# Nanobody mutations against an Entamoeba histolytica PX domain-containing protein

The target was a PX domain-containing protein from Entamoeba histolytica, and the sequence used may represent just one domain of it.

Target sequence: MNGILGFDIKVTQFTQIEKVDYYQIELFINGIKRKQILRRYNDLSKFNEELTNKFGNLIPSFPPATVYFIKPTQEQRMVDFQIYFSGICLHPEVCLSQELASFFDSNN

The binder was a 115-residue nanobody (VHH), numbered sequentially along its chain and not by an antibody scheme.

Starting sequence: QVQLVESGGGLVQAGGSLRLSCAASGFTFSTEAIAWYRQAPGKEREWVAAIGPLDYMIKYADSVKGRFTISRDNAKNTVYLQMNSLKPEDTAVYYCYVYLGDKYWGQGTQVTVSA

The two are predicted to dock like this:
């Protein structure tokens, strides 16, 4: 595959803290895990707004909070977030941005 | 105003080496990802390598991995592309690139690799 960046983002599990779902997001560089963070939906939504403000239509569609008035399951959200991050990693300018670096370096 | 100025291109025989430079100005260099792209005659511009603000944020296209090395010097606002083991298929105009709400390109530097 042309353009293999070695920069992978994986959504690996979820956990619940004080009745709020958090998703574990892991950053791999050339197969080595470099960062691991926990984020809830609202954190990811705010991050998406920041990315979209800078990068516009390079950013894939962010998963909605509900589908037909029903909150997705944690399992479905893991899949949705994985698709989102995989789409971000198609763009070197987004994937290697300060915004993404800060996202992984901020406290969760 | 954003400027990217490439230099260091030239004619080199296959197996040789060249070092390209990209001098940047008009934006906060140290916080931005910088990339090299190239365009051979009759082909689409293709990504070659990119470097982000943190030391592990380096990526290469498969076609150049192991032969090219990207680096940056934030004190000089400059990105380098060290190109070793050059092949005729590396012949292209090489462009420096940054995204700052819009796409910004340098004017390019020609690299020609003779058999």
């Amino acid at each position: 595959m042309n353009g293999i960046l070695g920069f992978d983002i994986k959504v690996t599990q979820f956990t619940q803290i004080e009745k709020v779902d958090y998703y574990q997001i892991e950053l791999f560089i050339n197969g080595i895990k470099r960062k691991q963070i926990l984020r809830r939906y609202n954190d990811l939504s705010k991050f998406n707004e920041e990315l979209t403000n800078k990068f516009g239509n390079l950013i894939p569609s962010f998963p909605p909070a509900t589908v037909y008035f029903i909150k997705p399951t944690q399992e479905q959200r893991m899949v949705d977030f994985q698709i989102y991050f995989s789409g971000i990693c198609l763009h070197p300018e987004v994937c290697l941005s300060q915004e993404l670096a800060s996202f992984f370096d901020s406290n969760n | 105003q954003v400027q990217l100025v490439e230099s260091g291109g030239g004619l080199v025989q296959a197996g040789g080496s060249l070092r390209l430079s990209c001098a940047a100005s008009g934006f906060t260099f140290s916080t931005e990802a910088i990339a090299w792209y190239r365009q051979a005659p009759g082909k689409e511009r293709e990504w070659v390598a990119a470097i982000g603000p943190l030391d592990y944020m380096i990526k290469y296209a498969d076609s150049v991995k192991g032969r090219f090395t990207i680096s940056r010097d934030n004190a000089k606002n400059t990105v380098y592309l060290q190109m070793n083991s050059l092949k005729p298929e590396d012949t292209a105009v090489y462009y420096c690139y940054v995204y700052l709400g819009d796409k910004y390109w340098g004017q390019g530097t020609q690299v020609t690799v003779s058999a």

The starting site took in the target's helical residues K54, F55, P92, E93, L96, Q98 and A101, strand residues F7 and I29, and loop residues L5 and L58. All structures and outcomes here came from computational prediction and may not reflect real binding. Each candidate was built on and compared with the template, meaning the best design so far.

## Candidate 1: K59Q

The binder's K59, in CDR2, lay against target L5, F7 and L96. The K59Q variant was predicted to perform worse than the template. The model could not place it reliably on the target. Glutamine may have offered these hydrophobic residues less than lysine's long aliphatic stem did.

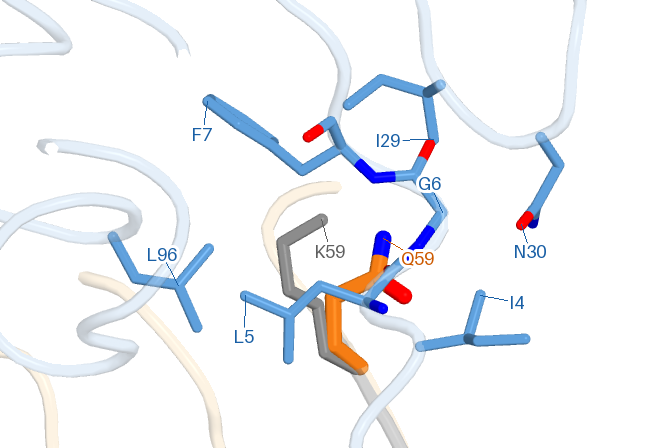
K59Q laid onto the earlier design's pose near target L5, F7 and L96, with the old side chain gray, the new one orange and target residues blue. The close-ups each come from a single predicted structure, whose polar contacts are dashed; the text counts only contacts that most of the models share.

## Candidate 2: P53I

In CDR2, the binder's P53 rested on target Q98. P53I was a predicted loss for binding. Its placement was uncertain, leaving no contacts to explain the result, although removing proline could have loosened the loop.

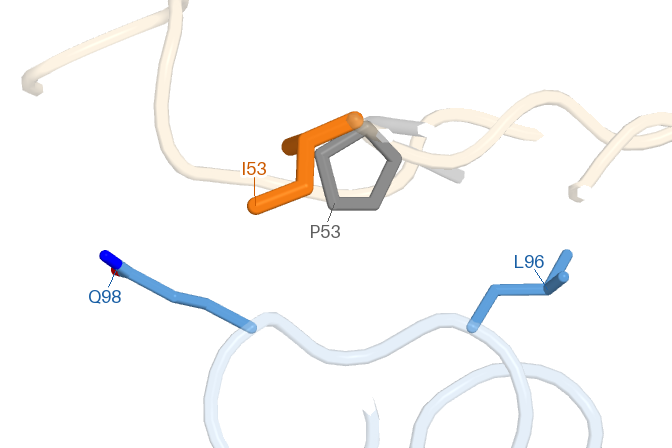
P53I beside target L96 and Q98.

## Candidate 3: I51W

The binder's I51, also in CDR2, only grazed target L96. In the model, I51W tended to worsen binding. No dependable complex emerged, and the much larger tryptophan may have disturbed the base of the loop.

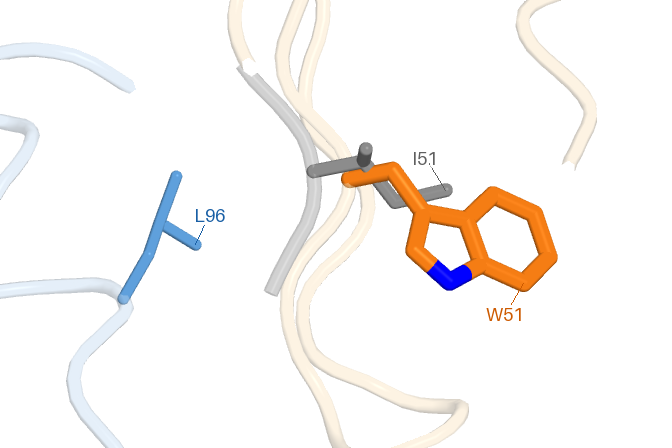
I51W beside target L96.

## Candidate 4: A50Q and Y99D

The binder's A50 (CDR2) brushed target P92 and L96. Its Y99 (CDR3) hydrogen-bonded to the backbone of target F55 and packed against target F55, L58 and E93. One would expect this variant to bind more weakly than the template. Its docking was unresolved. Aspartate removed an aromatic ring and added negative charge near target E93, but glutamine could also have crowded a hydrophobic spot.

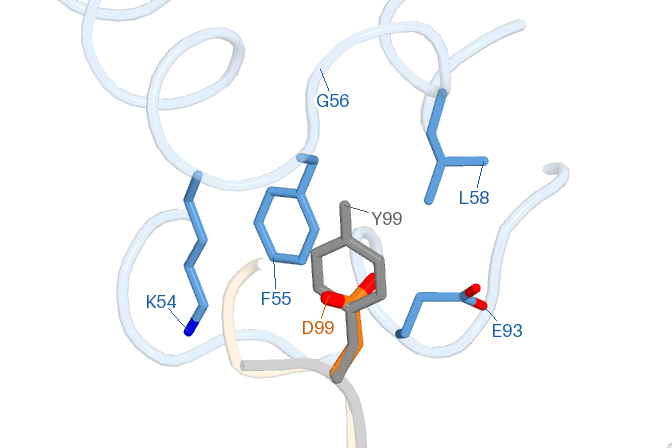
Y99D laid onto the earlier design's pose near target F55, L58 and E93.

## Candidate 5: Y56G and K59W

In CDR2, the binder's Y56 leaned on target I29, while K59 met target L5, F7 and L96. The modeling suggested that the pair loosened binding. It gave no trustworthy arrangement, so the missing tyrosine ring and the bulky tryptophan both remained suspects.

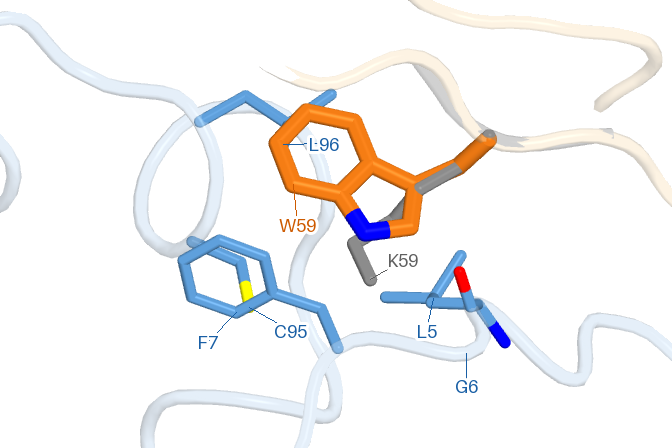
K59W laid onto the earlier design's pose near target L5, F7 and L96.

## Candidate 6: Y56N

This mutation changed only the binder's Y56, which covered target I29. The prediction for Y56N was reduced binding. Again the complex was poorly defined. Together with the glycine variant, this hinted that a small residue could not replace the ring's packing.

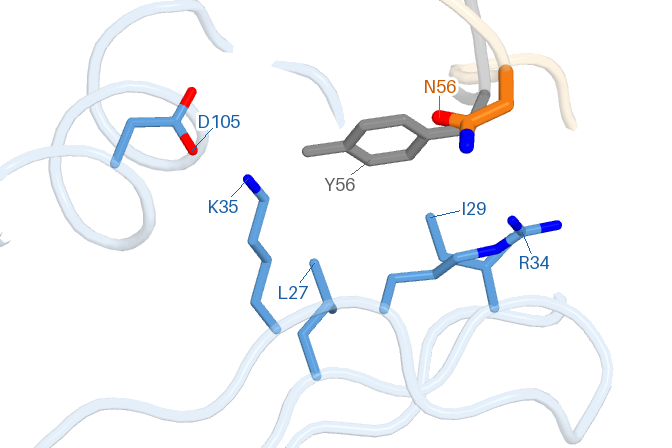
Y56N near target I29, R34 and K35.

## Candidate 7: T31R

The binder's T31, in CDR1, made only glancing contact with target Q98. Against the target, T31R was computed to do worse than the template. With no reliable placement, the cause was unclear, and the starting design remained the template.

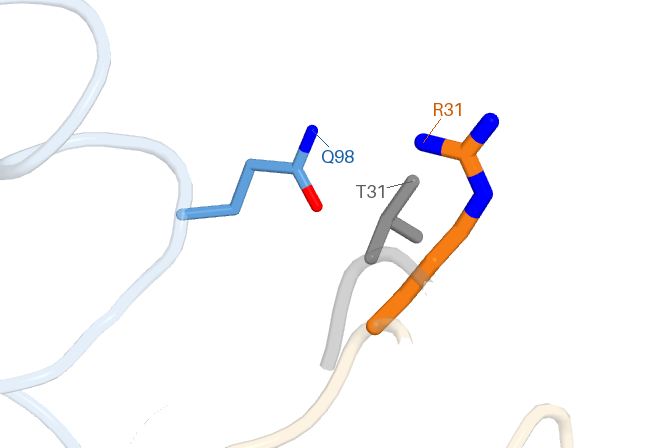
T31R beside target Q98.

## Candidate 8: K59L and G101Y

The binder's K59 sat on target L5, F7 and L96, and its G101, in CDR3, scarcely reached target K54. The pair was a large predicted gain for binding and became the template.

Binder L59 packed against target L5, G6, F7 and L96, while binder Y101 packed against target N53 and K54. Leucine probably suited the hydrophobic patch by filling it without bringing a charge, and tyrosine supplied a broad surface where glycine had no side chain. This candidate alone could not divide the credit.

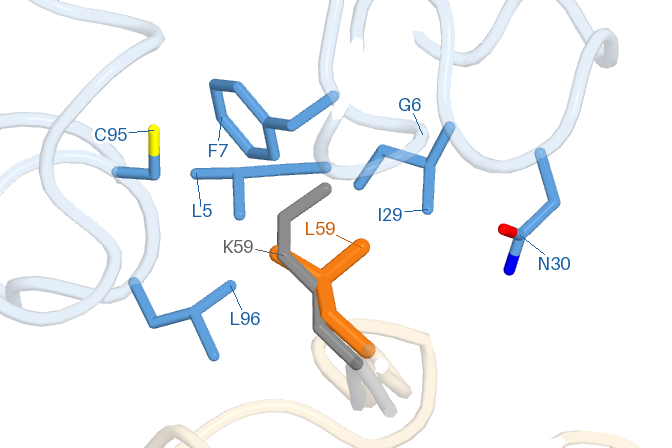
K59L among target L5, G6, F7 and L96.

## Candidate 9: P53I

The binder's P53, which rested on target Q98, was changed to isoleucine again, now alongside L59 and Y101. Here P53I tended to improve modeled binding, and it was carried forward.

Binder I53 still packed on target Q98, while binder L54 lost its packing on target A101, so the contacts did not explain the gain. The reversal from candidate 2 suggested that the mutation helped only once the rest of the interface was better anchored.

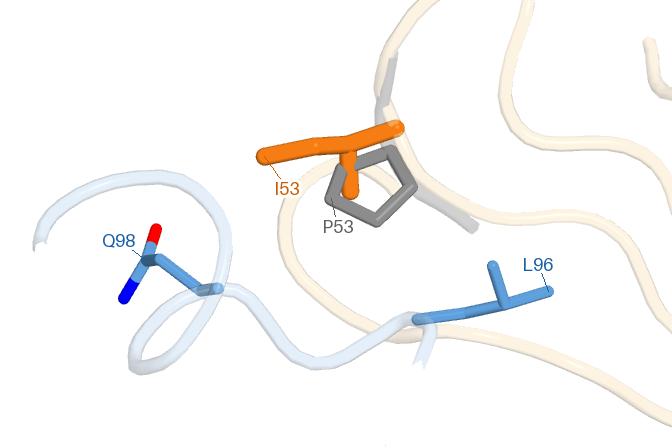
P53I next to target L96 and Q98.

## Candidate 10: I58V and Y97D

The backbone of binder I58 (CDR2) hydrogen-bonded to target N30, and binder Y97 (CDR3) both hydrogen-bonded to and packed against target E93. This variant would be expected to bind far more weakly than the template. It could not be docked with confidence. Placing aspartate next to a glutamate was the likelier problem, since valine could in principle keep a backbone bond, but neither mutation was tested alone.

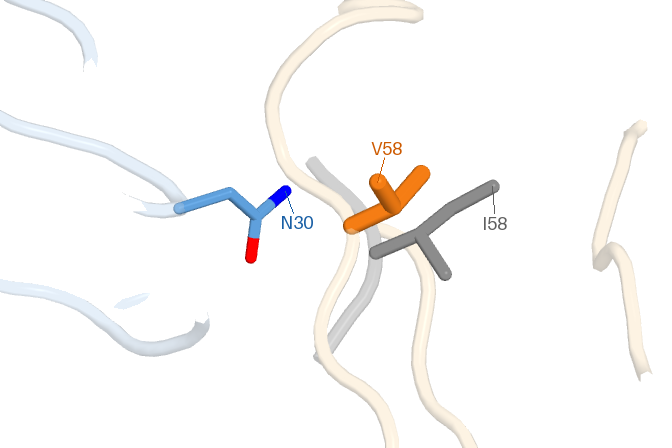
I58V beside target N30.

## Candidate 11: L54I and L59A

The binder's L54, in CDR2, lightly touched target A101 and D105, while L59 covered target L5, G6, F7 and L96. The modeled complex suggested that the pair greatly loosened binding.

Binder I54 packed on target A101 and binder A50 on target L96, but binder A59 only skimmed target L5, and the bond from binder I58 to target N30 disappeared. Alanine probably left the hydrophobic patch underfilled, though L54I may have contributed.

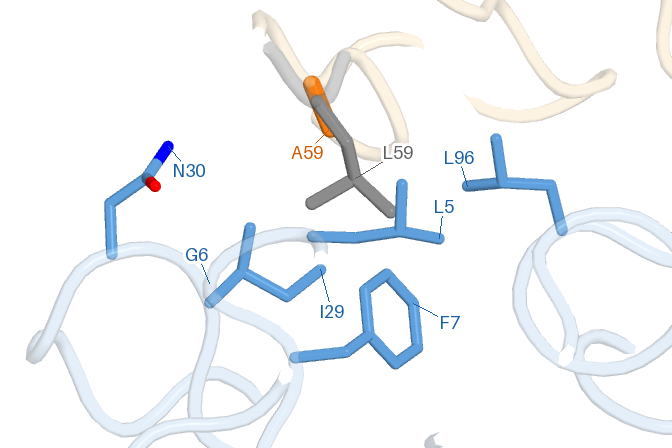
L59A near target L5, G6, F7 and L96.

## Candidate 12: I53F

The binder's I53 packed against target Q98 alone. The prediction for I53F was enhanced binding, and this variant became the template.

Binder F53 reached both Q98 and A101 on the target. Binder T31 gained a hydrogen bond to target Q98, while binder M57 gave up its packing on target A101. The ring plausibly covered more of this helix and helped settle CDR1 against it.

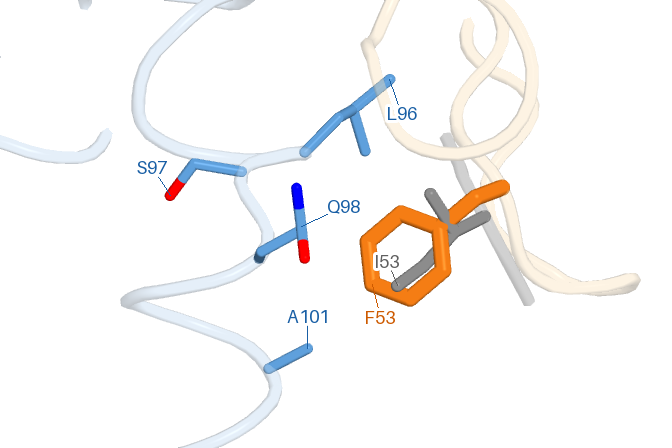
I53F against target L96, S97, Q98 and A101.

## Candidate 13: L59K

The binder's L59, packed on target L5, F7 and L96, was returned to lysine. The L59K variant was predicted to perform far worse than the template.

Lysine kept only target L5 from that patch and hydrogen-bonded to target N30. The bonds from binder T31 to target Q98 and from binder I58 to target N30 were lost. This single mutation showed that leucine mattered in its own right, probably because one polar contact could not repay the lost hydrophobic packing.

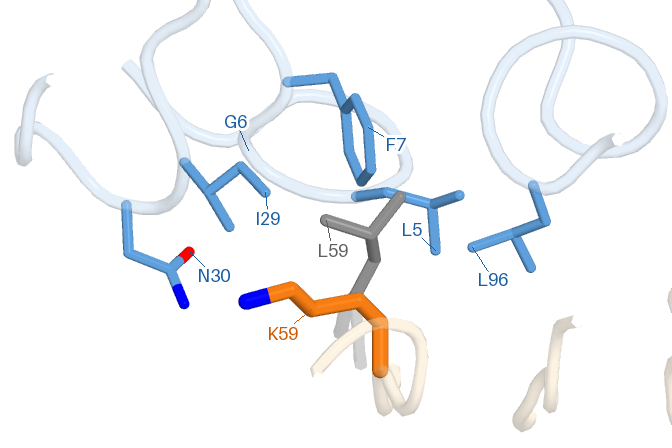
L59K near target L5, F7, N30 and L96.

## Candidate 14: G52S

The binder's G52, in CDR2, lay at the edge of contact with target L96. G52S was a large predicted loss for binding.

Serine packed on target L96 and hydrogen-bonded to its backbone, while binder F53 gained target S97 and binder M57 gained target F7. However, binder T31 stopped packing on target Q98, and binder F53 left target A101. Even a small side chain here may have pushed the loop out of its preferred fit.

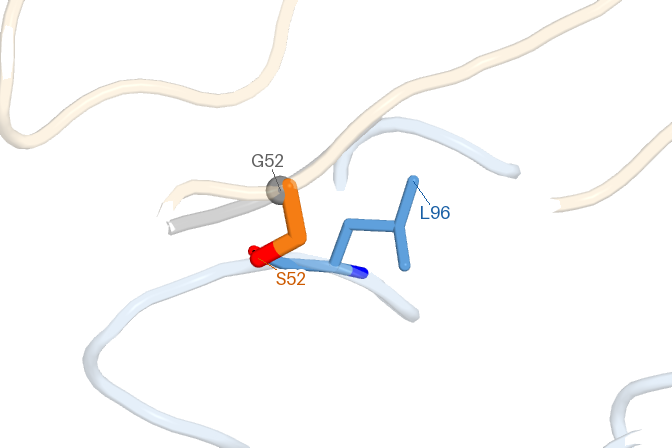
G52S beside target L96.

## Candidate 15: I51L

The binder's I51 had only marginal contact with target L96. Conservative as it was, I51L tended to worsen predicted binding sharply.

Leucine's contact was equally marginal. Binder F53 gained a backbone-to-backbone hydrogen bond with target L96, and binder L54 and M57 packed on target A101, but binder T31 lost its bond to target Q98. The contacts did not account for so large a drop. As tryptophan also fared badly, isoleucine's shape may have supported CDR2.

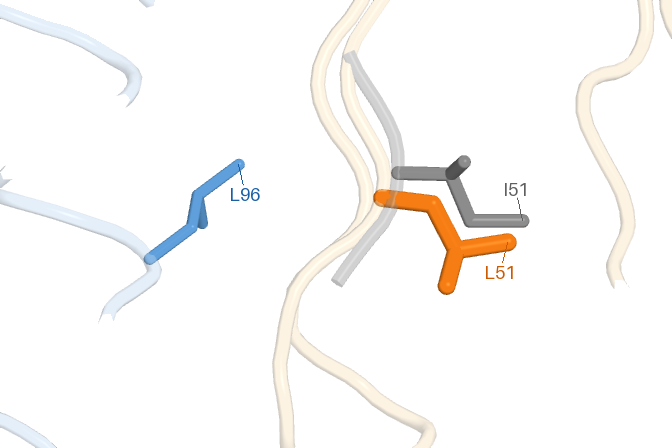
I51L beside target L96.

## Candidate 16: M57F and Y97L

The binder's M57, in CDR2, packed on target L96, and Y97 held target E93 through packing and a hydrogen bond. One would expect the double variant to bind more weakly than the template.

Binder F57 spread over target F7, I29, L96 and A101, binder E32 hydrogen-bonded to target Q98, and binder L54 packed on target A101. Binder L97, however, made no consistent target contact. Losing the hold on target E93 may have outweighed the additions, leaving the value of M57F alone unknown.

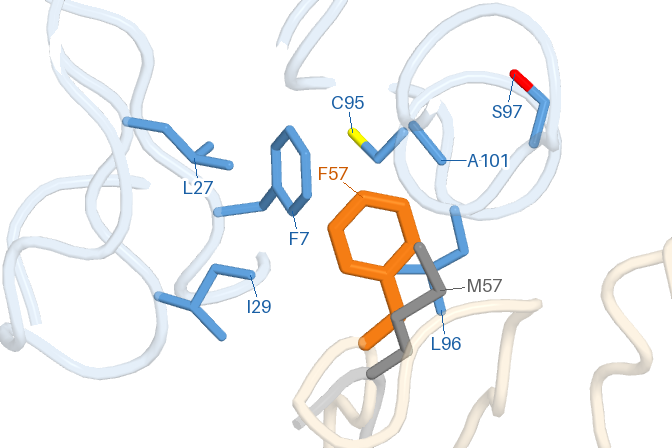
M57F among target F7, I29, L96 and A101.

## Candidate 17: L59I and Y99F

The binder's L59 contacted target L5, F7 and L96, while Y99 packed on target F55, L58 and E93 and bonded to the F55 backbone. The modeled complex pointed to much looser binding with this pair.

Binder I59 met target L5, G6, P92 and L96 but missed F7. Binder F99 retained the packing but lacked the hydroxyl needed for the hydrogen bond. Either the altered branching or the missing bond could have been responsible.

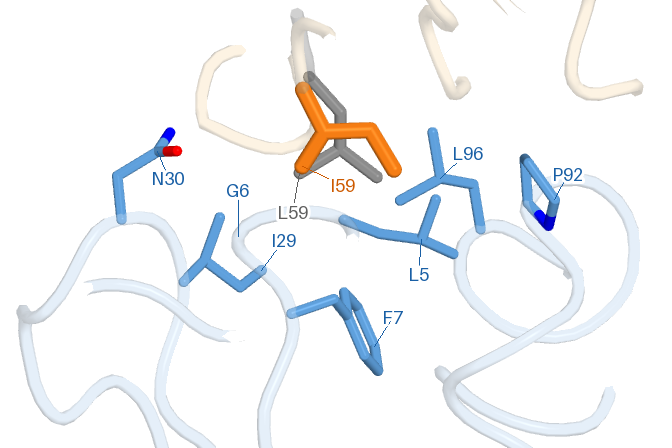
L59I near target L5, F7, P92 and L96.

## Candidate 18: L59S and Y97R

The binder's L59 occupied the target patch of L5, F7 and L96, and Y97 packed on and bonded to target E93. The prediction for the pair was greatly reduced binding.

Binder R97 packed on target E93 and formed a salt bridge with it, but binder S59 only brushed target I4, G6 and F7. Binder L54 and M57 added packing, while binder T31 lost its bond to target Q98 and binder F53 left target A101. Vacating the hydrophobic patch probably dominated, although arginine was not tested separately.

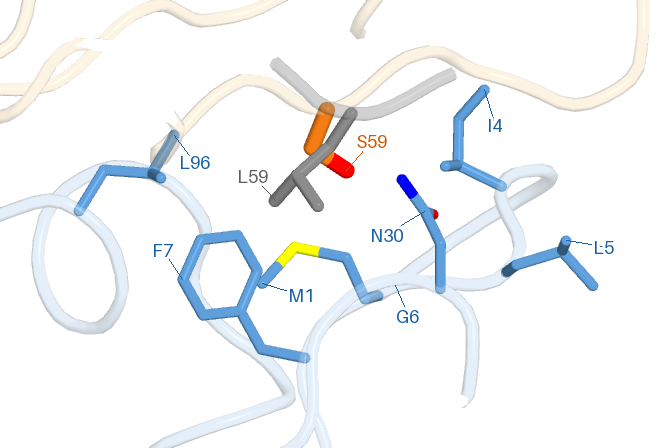
L59S near target I4, G6, F7 and L96.

## The best design and what the target favored

Candidate 12 was the best design overall, carrying P53F, K59L and G101Y. Its modeled interface was confident, and it was predicted to bind far better than the starting nanobody.

Final sequence: QVQLVESGGGLVQAGGSLRLSCAASGFTFSTEAIAWYRQAPGKEREWVAAIGFLDYMILYADSVKGRFTISRDNAKNTVYLQMNSLKPEDTAVYYCYVYLYDKYWGQGTQVTVSA

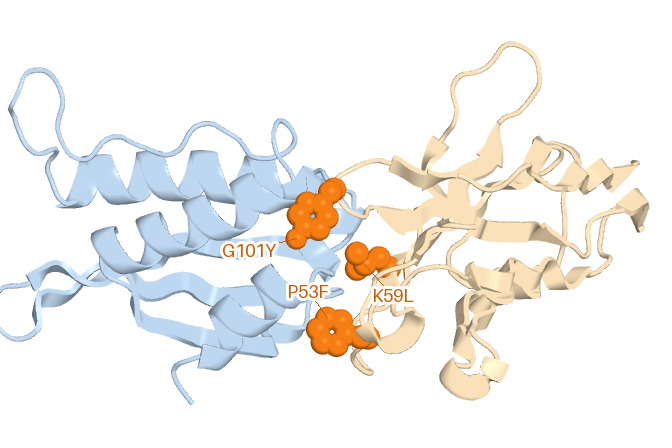
The final complex, with the target pale blue, the binder pale orange and the side chains that differ from the start as orange spheres.

Most clearly, the predictions favored leucine at binder position 59, against target L5, F7 and L96. Lysine was much poorer there, and every other replacement appeared in a losing candidate, mostly with a second mutation. Binder A33, W47 and M57 added hydrophobic packing on target L5, P92 and L96. With L59 and Y101 present, position 53 favored a large hydrophobic side chain, best of all phenylalanine over target Q98 and A101, with binder T31 hydrogen-bonding to target Q98.

The predictions also favored keeping the binder's tyrosines: Y56 on target I29 and R34, Y97 on target E93, and Y99 on target F55, L58 and E93. Of these, only Y56 was mutated alone. Binder Y101, whose contribution was never isolated, packed on target K54, which also formed a salt bridge with binder E32. The backbone of binder I58 bonded to target N30.

The predictions argued against changing binder I51 or G52, placing arginine at 31, or using small or polar residues at 56 and 59. More tentatively, they disfavored acidic residues facing target E93. Extra contacts did not help when they came at the expense of this arrangement.